# Substitutions in a minibinder against a C40 family peptidase

The target is a C40 family peptidase from Cytophagaceae.

Target sequence: MLESCQFTRRVGNLFSANYGVEAIYSSKEINNLIETAFLYQGVPYRNGGTDENGMDCSGLLYRVYADNNLLIPRPTSQQALFGASVDLADIREGDWLFFKTNNARTINHVGLVTKIKSADAIYFIHASTSKGVREDLLQSKYWIKAYVKSLRPYKNNSN

Starting binder sequence: MTEKEKLEEFNRVSYDLAVAAFENGDYAKALAIVREMIDKDDDDVTPSAEQRRTLRRIHKEAKKQ

Predicted structure:
């Protein structure tokens, strides 16, 4: 049975389900989100934070989407369910990467894909506990070991 | 000039131009400048926290136009 709610930026509405029109992020919307995230670069980490005085990993995403009038879940655990699974071979700018850091047994970290130079050079922006909001390379030793999964986030479009 | 010094000068001039464009209602120009500043951003040479707050406001407001 084919999944009827599948999203992809490349194909847009080509595979829309008979249930109705699925909402997708446009390339303009994705670019705006990424640009917004970079304008928070350097903001220090603060557990539970969502503003320029400090933010945590899921708080960065929440703030970036809110600044663009888009709604996503606040906690990491709910963000980790808020999208369609994406293999790294199909990764796109604007996808979300989820991690287990510091020997965690469950997902505890998230970042936003900003740039894909190649299959082995995927960049993401996140709120680092040690260095604040910054871009990092997924294929670095630390991050590739911590990596768990990727999602293409849903879009809540209430027309 | 070193590459770092060139980027520092670019950031200083670009910030002032983005603010001026925005205050004069030239939102397309302000947005283009902010986008170029994002494209050239470097961890070692970044606008101040106060400048980033202003650039975020310009980006958010100018793109509504």
């Amino acid at each position: 049975m084919l999944e009827s709610c599948q999203f992809t930026r490349r194909v847009g509405n080509l595979f829309s389900a008979n249930y109705g029109v699925e909402a997708i992020y446009s390339s303009k919307e994705i670019n705006n989100l990424i640009e917004t995230a970079f304008l928070y670069q350097g903001v220090p980490y603060r557990n539970g934070g969502t503003d320029e005085n400090g933010m945590d990993c899921s708080g960065l995403l929440y703030r970036v989407y809110a600044d663009n009038n888009l709604l996503i879940p606040r906690p990491t655990s709910q963000q980790a369910l808020f999208g369609a699974s994406v293999d790294l071979a199909d990764i796109r700018e604007g996808d979300w990467l989820f991690f287990k850091t510091n020997n965690a047994r469950t997902i505890n970290h998230v970042g936003l894909v900003t740039k894909i130079k190649s299959a082995d050079a995927i960049y993401f922006i996140h709120a680092s506990t040690s260095k604040g909001v910054r871009e990092d390379l997924l294929q670095s030793k630390y991050w590739i070991k911590a990596y768990v999964k990727s999602l293409r986030p849903y879009k809540n479009n209430s027309n | 000039m070193t590459e770092k010094e060139k980027l520092e000068e670019f950031n200083r001039v670009s910030y002032d131009l983005a603010v001026a464009a925005f205050e004069n209602g030239d939102y397309a120009k302000a947005l283009a400048i902010v986008r170029e500043m994002i494209d050239k951003d470097d961890d070692d040479v970044t606008p101040s926290a106060e400048q980033r707050r202003t650039l975020r406001r310009i980006h958010k407001e100018a793109k509504k136009q």

Every structure and outcome described here is a computed prediction, not an experimental measurement.

## 1. Candidate K63R

Consider K63R, which is predicted to improve binding over the starting design. In the binder's third helix, K63 rests against target N32 and hydrogen-bonds to target N68. Arginine keeps the positive charge and makes the same contacts, so these alone do not explain the gain. This candidate becomes the current lead.

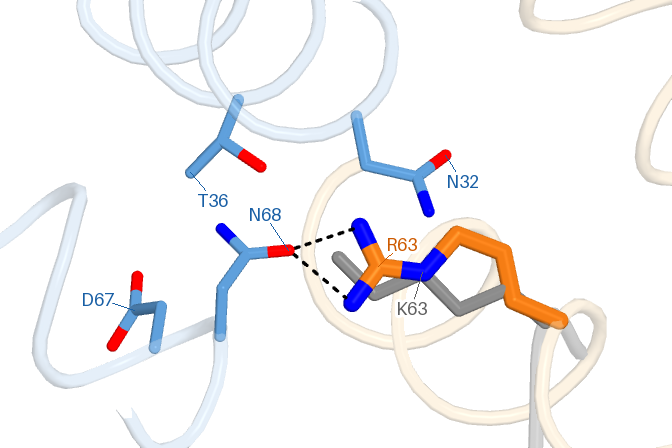
K63R, with the old side chain in gray, the new one in orange, and target N32, T36, D67 and N68 in blue. Only one of the repeated predictions is pictured each time, with dashes for its possible hydrogen bonds; the description keeps to bonds found in a majority of the models.

## 2. Candidate R53K

With R53K applied to the current lead, predicted binding is reduced. Both arginine and lysine at this third-helix position lie against target loop residue E52 and form a salt bridge with it. Elsewhere, binder D43 loses its salt bridge to target R134, though that need not be the cause. Preserving a charge evidently does not guarantee an equivalent design, and R53 stays.

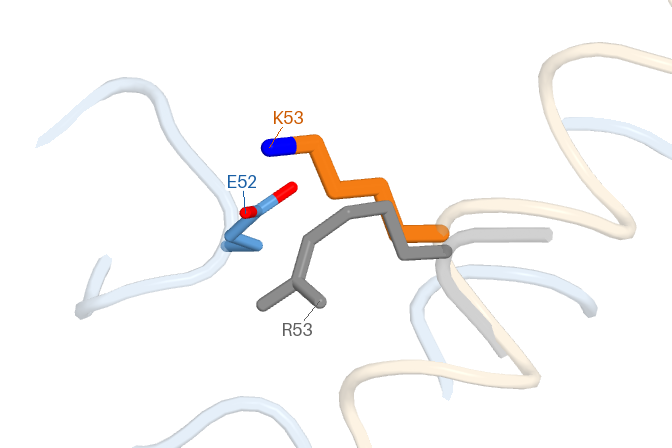
R53K beside target E52.

## 3. Candidate V34A, R35F, R53Q

The affinity of the V34A, R35F, R53Q variant is estimated to be far lower than that of the current lead. In the lead's second helix, V34 touches target L39, while R35 hydrogen-bonds to target N32 and forms a salt bridge with target E35. The substitutions shrink the valine and remove the charges facing target E35 and E52. The variant cannot be placed reliably on the target, and no single substitution can be blamed. None is kept.

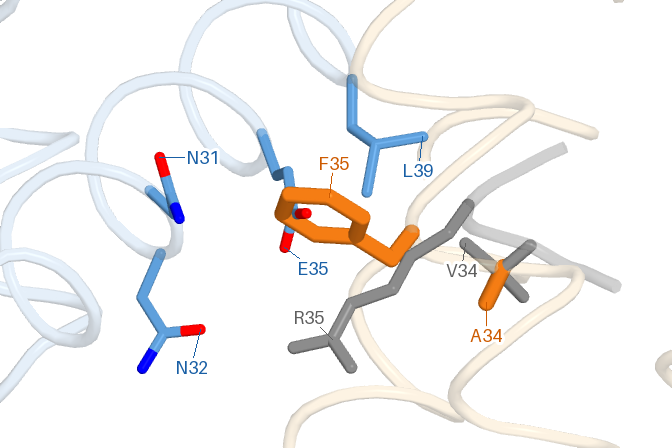
R35F and V34A overlaid on the lead's pose, with target N31, N32, E35 and L39.

## 4. Candidate R53K, R56W, K60W

The R53K, R56W, K60W variant shows much poorer predicted binding. In the lead's third helix, R56 hydrogen-bonds to the backbone of target L39, lies against target L39 and Y40, and pairs with target E52. Binder K60 only grazes target D67.

No dependable binding arrangement emerges for the variant. R53K alone costs less, so one or both bulky tryptophans probably add to the damage. The lead is unchanged.

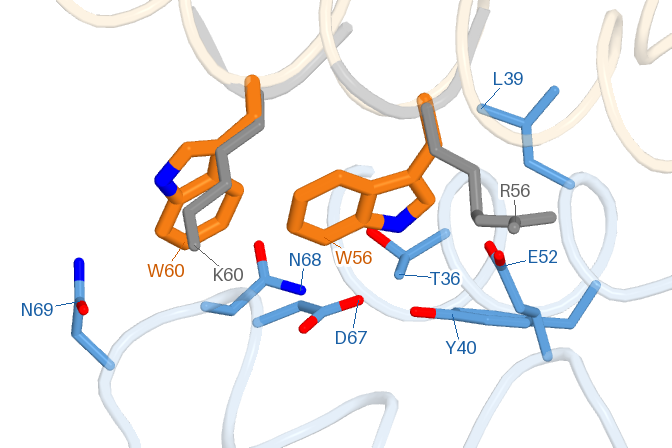
R56W and K60W overlaid on the lead's pose, with target residues including L39, Y40, E52 and D67.

## 5. Candidate V34R

Consider V34R, which is expected to worsen binding sharply. Binder V34 offers a small hydrophobic surface to L39, on a target helix. A long, charged arginine plausibly fits badly against that leucine, although the modelled complex is too uncertain to show how. Valine is retained.

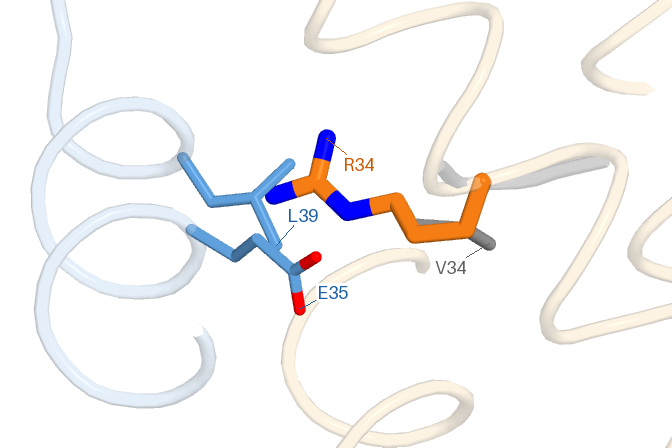
V34R superimposed on the lead's pose, near target E35 and L39.

## 6. Candidate T46K, Q51E, R53E

With T46K, Q51E and R53E applied, computed binding is greatly reduced. Binder loop residue T46 has no stable target contact, whereas K46 reaches target G42. Third-helix position 51 has no lasting partner before or after, and binder R63 gains a hydrogen bond to target N32.

R53E, however, replaces the salt bridge to target E52 with negative charges close together. Repulsion is a reasonable suspect, but the substitutions are not separated here. All are discarded.

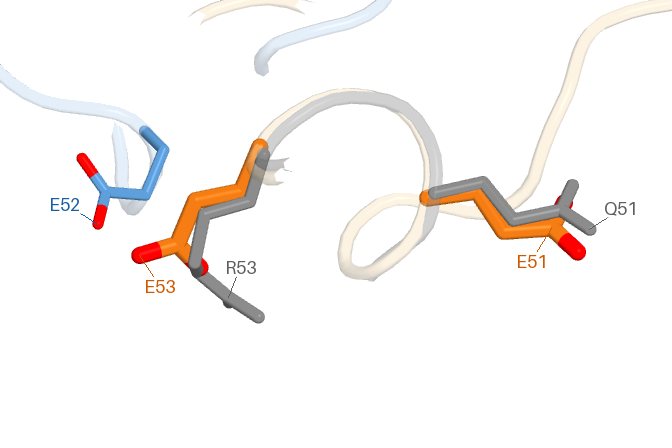
R53E and Q51E, shown with target E52.

## 7. Candidate R35S

The R35S variant's affinity is estimated to fall far below that of the current lead. Binder R35 hydrogen-bonds to target N32 and meets target E35 through both packing and a salt bridge. Serine is uncharged and probably too short to do this work. The variant has no trustworthy placement on the target, and R35 stays.

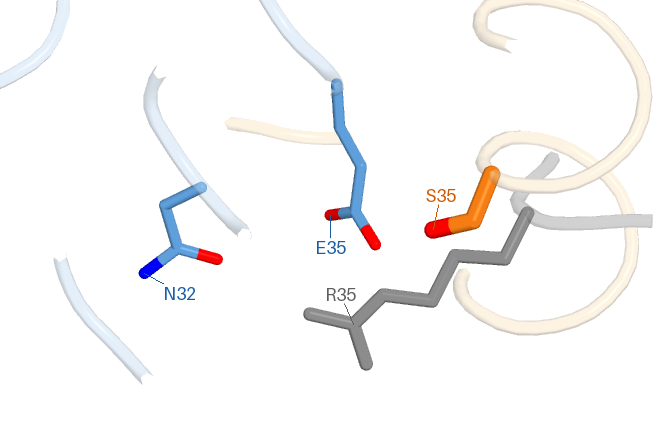
R35S laid onto the lead's pose, beside target N32 and E35.

## 8. Candidate L55D

The L55D variant shows far poorer binding in the prediction. Binder L55, in the third helix, only brushes target L39, so its direct contact does not account for so large a loss. The leucine may help hold the binder's helices together, a role that would ill suit a charged aspartate. No reliable complex is available to check this idea, and the substitution is dropped.

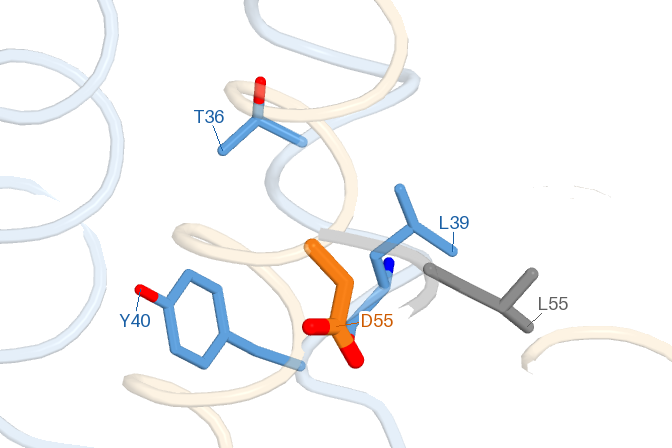
L55D overlaid on the lead's pose, with target T36, L39 and Y40.

## 9. Candidate H59W

Consider H59W, which is predicted to weaken binding severely. From the binder's third helix, H59 hydrogen-bonds to target E35 and nestles against target E35 and L39. Tryptophan can also donate a hydrogen bond, but its larger ring system may not fit the same space. The variant's position on the target is uncertain, and histidine remains.

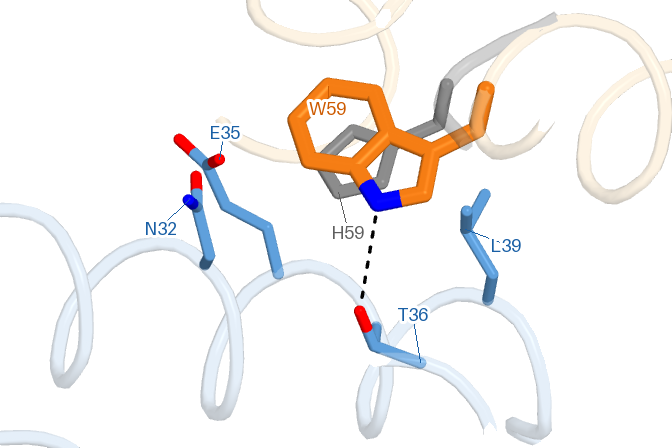
H59W among target N32, E35, T36 and L39.

## 10. Candidate R56N

With R56N applied, binding is expected to be reduced. Asparagine hydrogen-bonds to target Y40 but gives up arginine's bond to the target L39 backbone, its packing against L39 and Y40, and its salt bridge to target E52. Binder R53 also loses its bridge to E52.

Binder R52 now touches target V43, and binder K60 packs and pairs with target D67, but these additions apparently cannot replace arginine's reach and charge. The lead keeps R56.

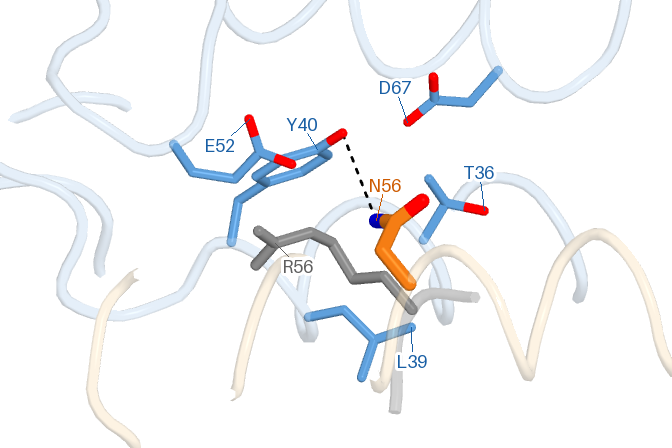
R56N with target T36, L39, Y40, E52 and D67.

## 11. Candidate R53A

The R53A variant's estimated affinity is lower than the current lead's. Alanine loses the packing and salt bridge with target E52 and finds no consistent partner. Since lysine keeps those contacts and also falls short, the preference may involve arginine's shape or hydrogen-bonding geometry as well as its charge. R53 is retained.

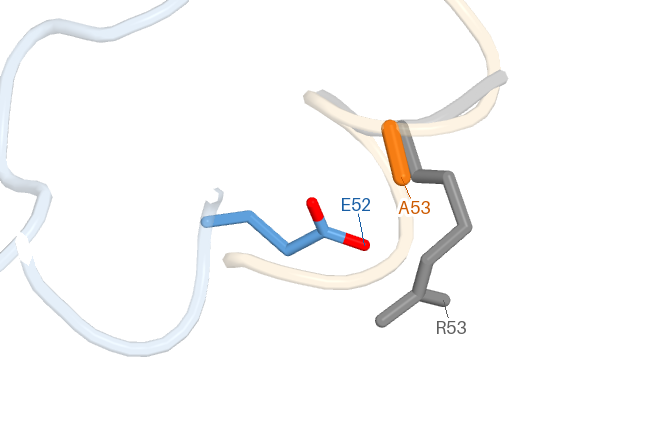
R53A, shown with target E52.

## 12. Candidate R35Y

The R35Y variant shows much poorer computed binding. Tyrosine offers bulk and a hydroxyl group but cannot reproduce arginine's salt bridge to target E35, and no convincing bound arrangement is found. Taken with the serine result, this suggests that the site beside target N32 and E35 prefers a long, positive side chain. The lead stands.

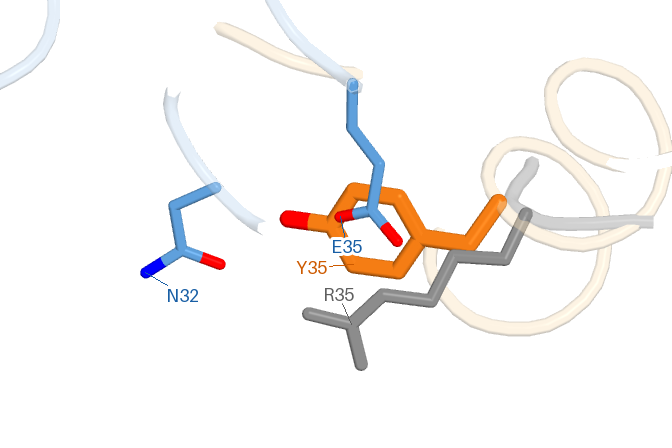
R35Y next to target N32 and E35.

## 13. Candidate L55S

Consider L55S, which is modelled as worsening binding greatly. Again, replacing a leucine that scarcely meets target L39 leaves the binder without a reliable placement. Serine is neutral, so aspartate's charge cannot explain both results. A need for hydrophobic bulk within the binder would fit both, though the interface contacts cannot establish it. L55 stays.

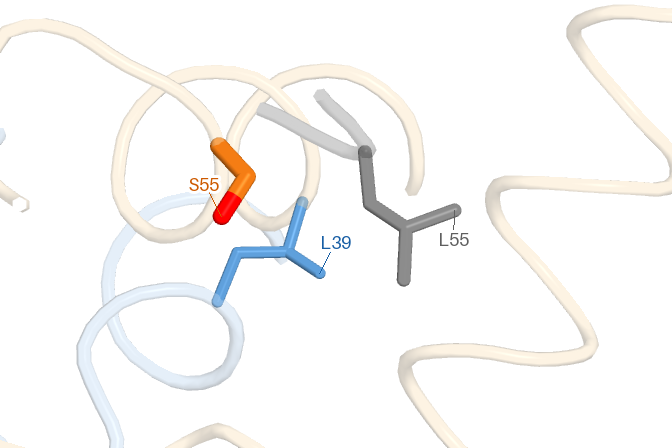
L55S superimposed on the lead's pose, near target L39.

## 14. Candidate I38K

With I38K applied, predicted binding drops steeply. Binder I38, in the second helix, sits against E35, F38 and L39 of the target helix. Lysine would bring a charge to a largely hydrophobic patch, a likely penalty even with target E35 nearby. Its own contacts cannot be assigned with confidence, and the lead keeps isoleucine.

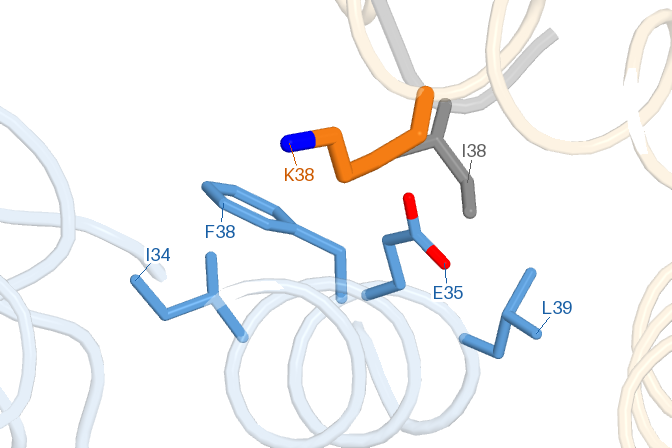
I38K with target I34, E35, F38 and L39.

## 15. Candidate R52Y

The R52Y variant's affinity is estimated to be far higher than that of the current lead. Binder R52, in the third helix, hydrogen-bonds to the backbone of target loop residue Q41. Tyrosine trades that bond for packing against target L39 and Q41.

Its broad ring plausibly extends the nonpolar cover that binder V34 and I38 give target L39, which seems to be worth more here than the hydrogen bond. This candidate, carrying K63R and R52Y, becomes the current lead.

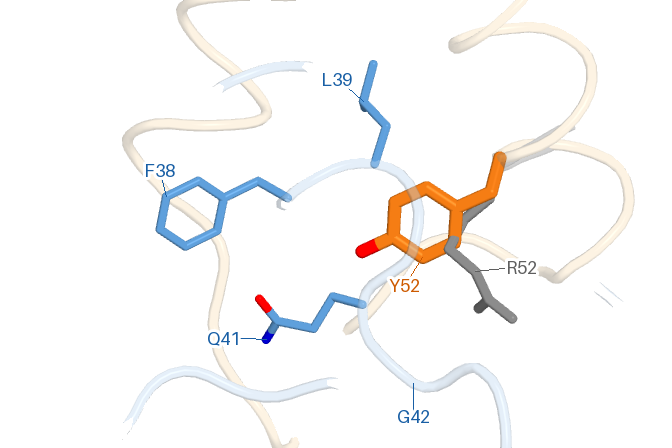
R52Y beside target F38, L39, Q41 and G42.

## 16. Candidate V34F, D41P, L55M

The V34F, D41P, L55M variant shows far poorer predicted binding than the current lead. Binder F34, despite its size, loses valine's contact with target L39. In the binder loop, proline removes the hydrogen bond from D41 to target Q41. Binder M55 settles against target L39 and binder R63 gains a hydrogen bond to the backbone of target D67, but binder I38 loses touch with L39.

Disturbed packing or a stiffened loop could contribute, and their effects cannot be separated. None of these substitutions is carried forward.

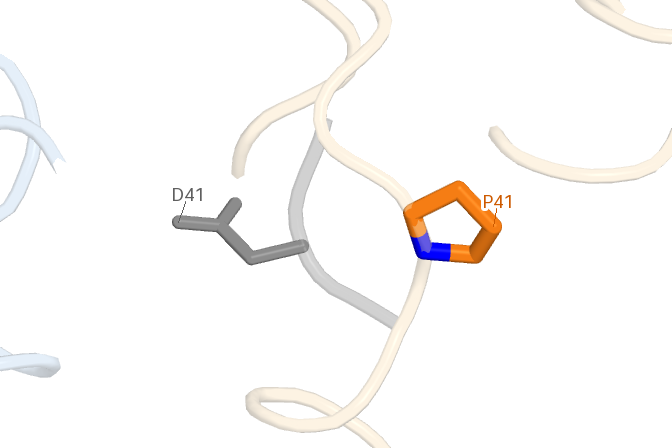
D41P, with the earlier binder laid onto the new pose and no target residue near enough to draw.

## 17. Candidate D41N, D42S, D43N

Consider D41N, D42S and D43N, which together are predicted to improve binding. Binder N41 gives up aspartate's hydrogen bond and only skims target Q41, while binder position 42 goes from a glancing contact to a backbone hydrogen bond with Q41. Binder N43 keeps a hydrogen bond to Q41, exchanges the salt bridge with target R134 for packing, and hydrogen-bonds to the backbone of target strand residue E135. Binder T46 also comes to rest against Q41.

Removing the clustered negative charges may let the loop fit the target better, but the credit belongs to the set. This candidate becomes the current lead.

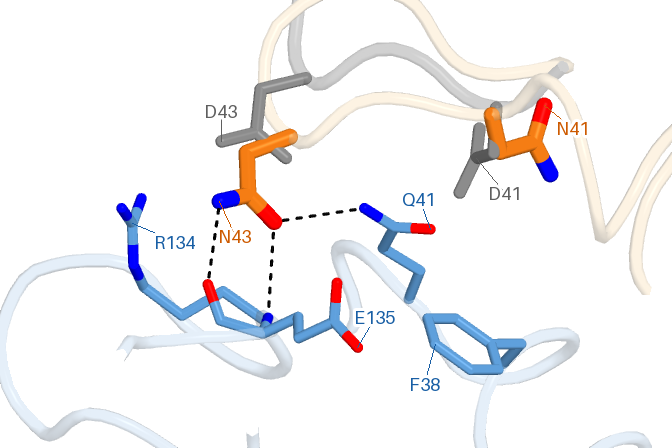
D43N and D41N with target F38, Q41, R134 and E135.

## The final design and the target's preferences

The best design overall is candidate 17, which carries D41N, D42S, D43N, R52Y and K63R. It is predicted to bind far better than the starting design, and its interface is modelled with confidence.

Final binder sequence: MTEKEKLEEFNRVSYDLAVAAFENGDYAKALAIVREMIDKNSNDVTPSAEQYRTLRRIHKEARKQ

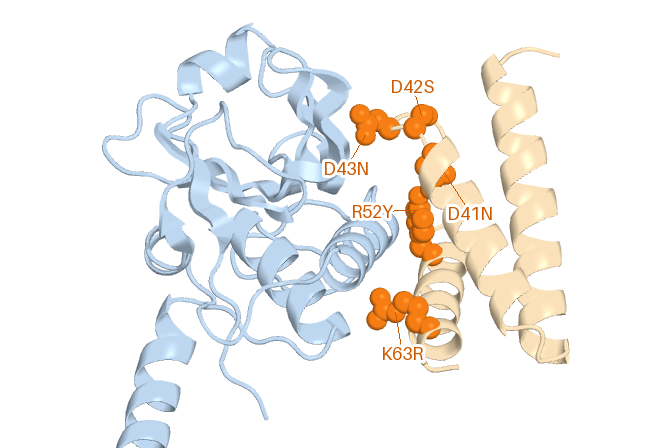
The whole final complex, with the target in pale blue, the binder in pale orange, and side chains that differ from the start as orange spheres.

The predictions favor a binder that surrounds target L39 with well-fitted side chains: compact, hydrophobic V34 and I38, aromatic Y52, and H59, which also hydrogen-bonds to target E35. They favor leucine at binder position 55 too, perhaps as internal support.

Around this patch, they favor arginines on the binder: R35 for target N32 and E35, R53 for target E52, R56 for target Y40 and the L39 backbone, and R63 for target N32 and N68. In the binder loop facing target Q41, R134 and E135, the neutral, polar set N41, S42 and N43 is preferred to a run of aspartates.

The predictions argue against charges at binder positions 34, 38 and 55, serine at 55, tryptophan at 59, and shorter or neutral replacements for the arginines at 35, 53 and 56. An acidic side chain facing target E52 also looks best avoided, though that evidence comes only from a combined candidate.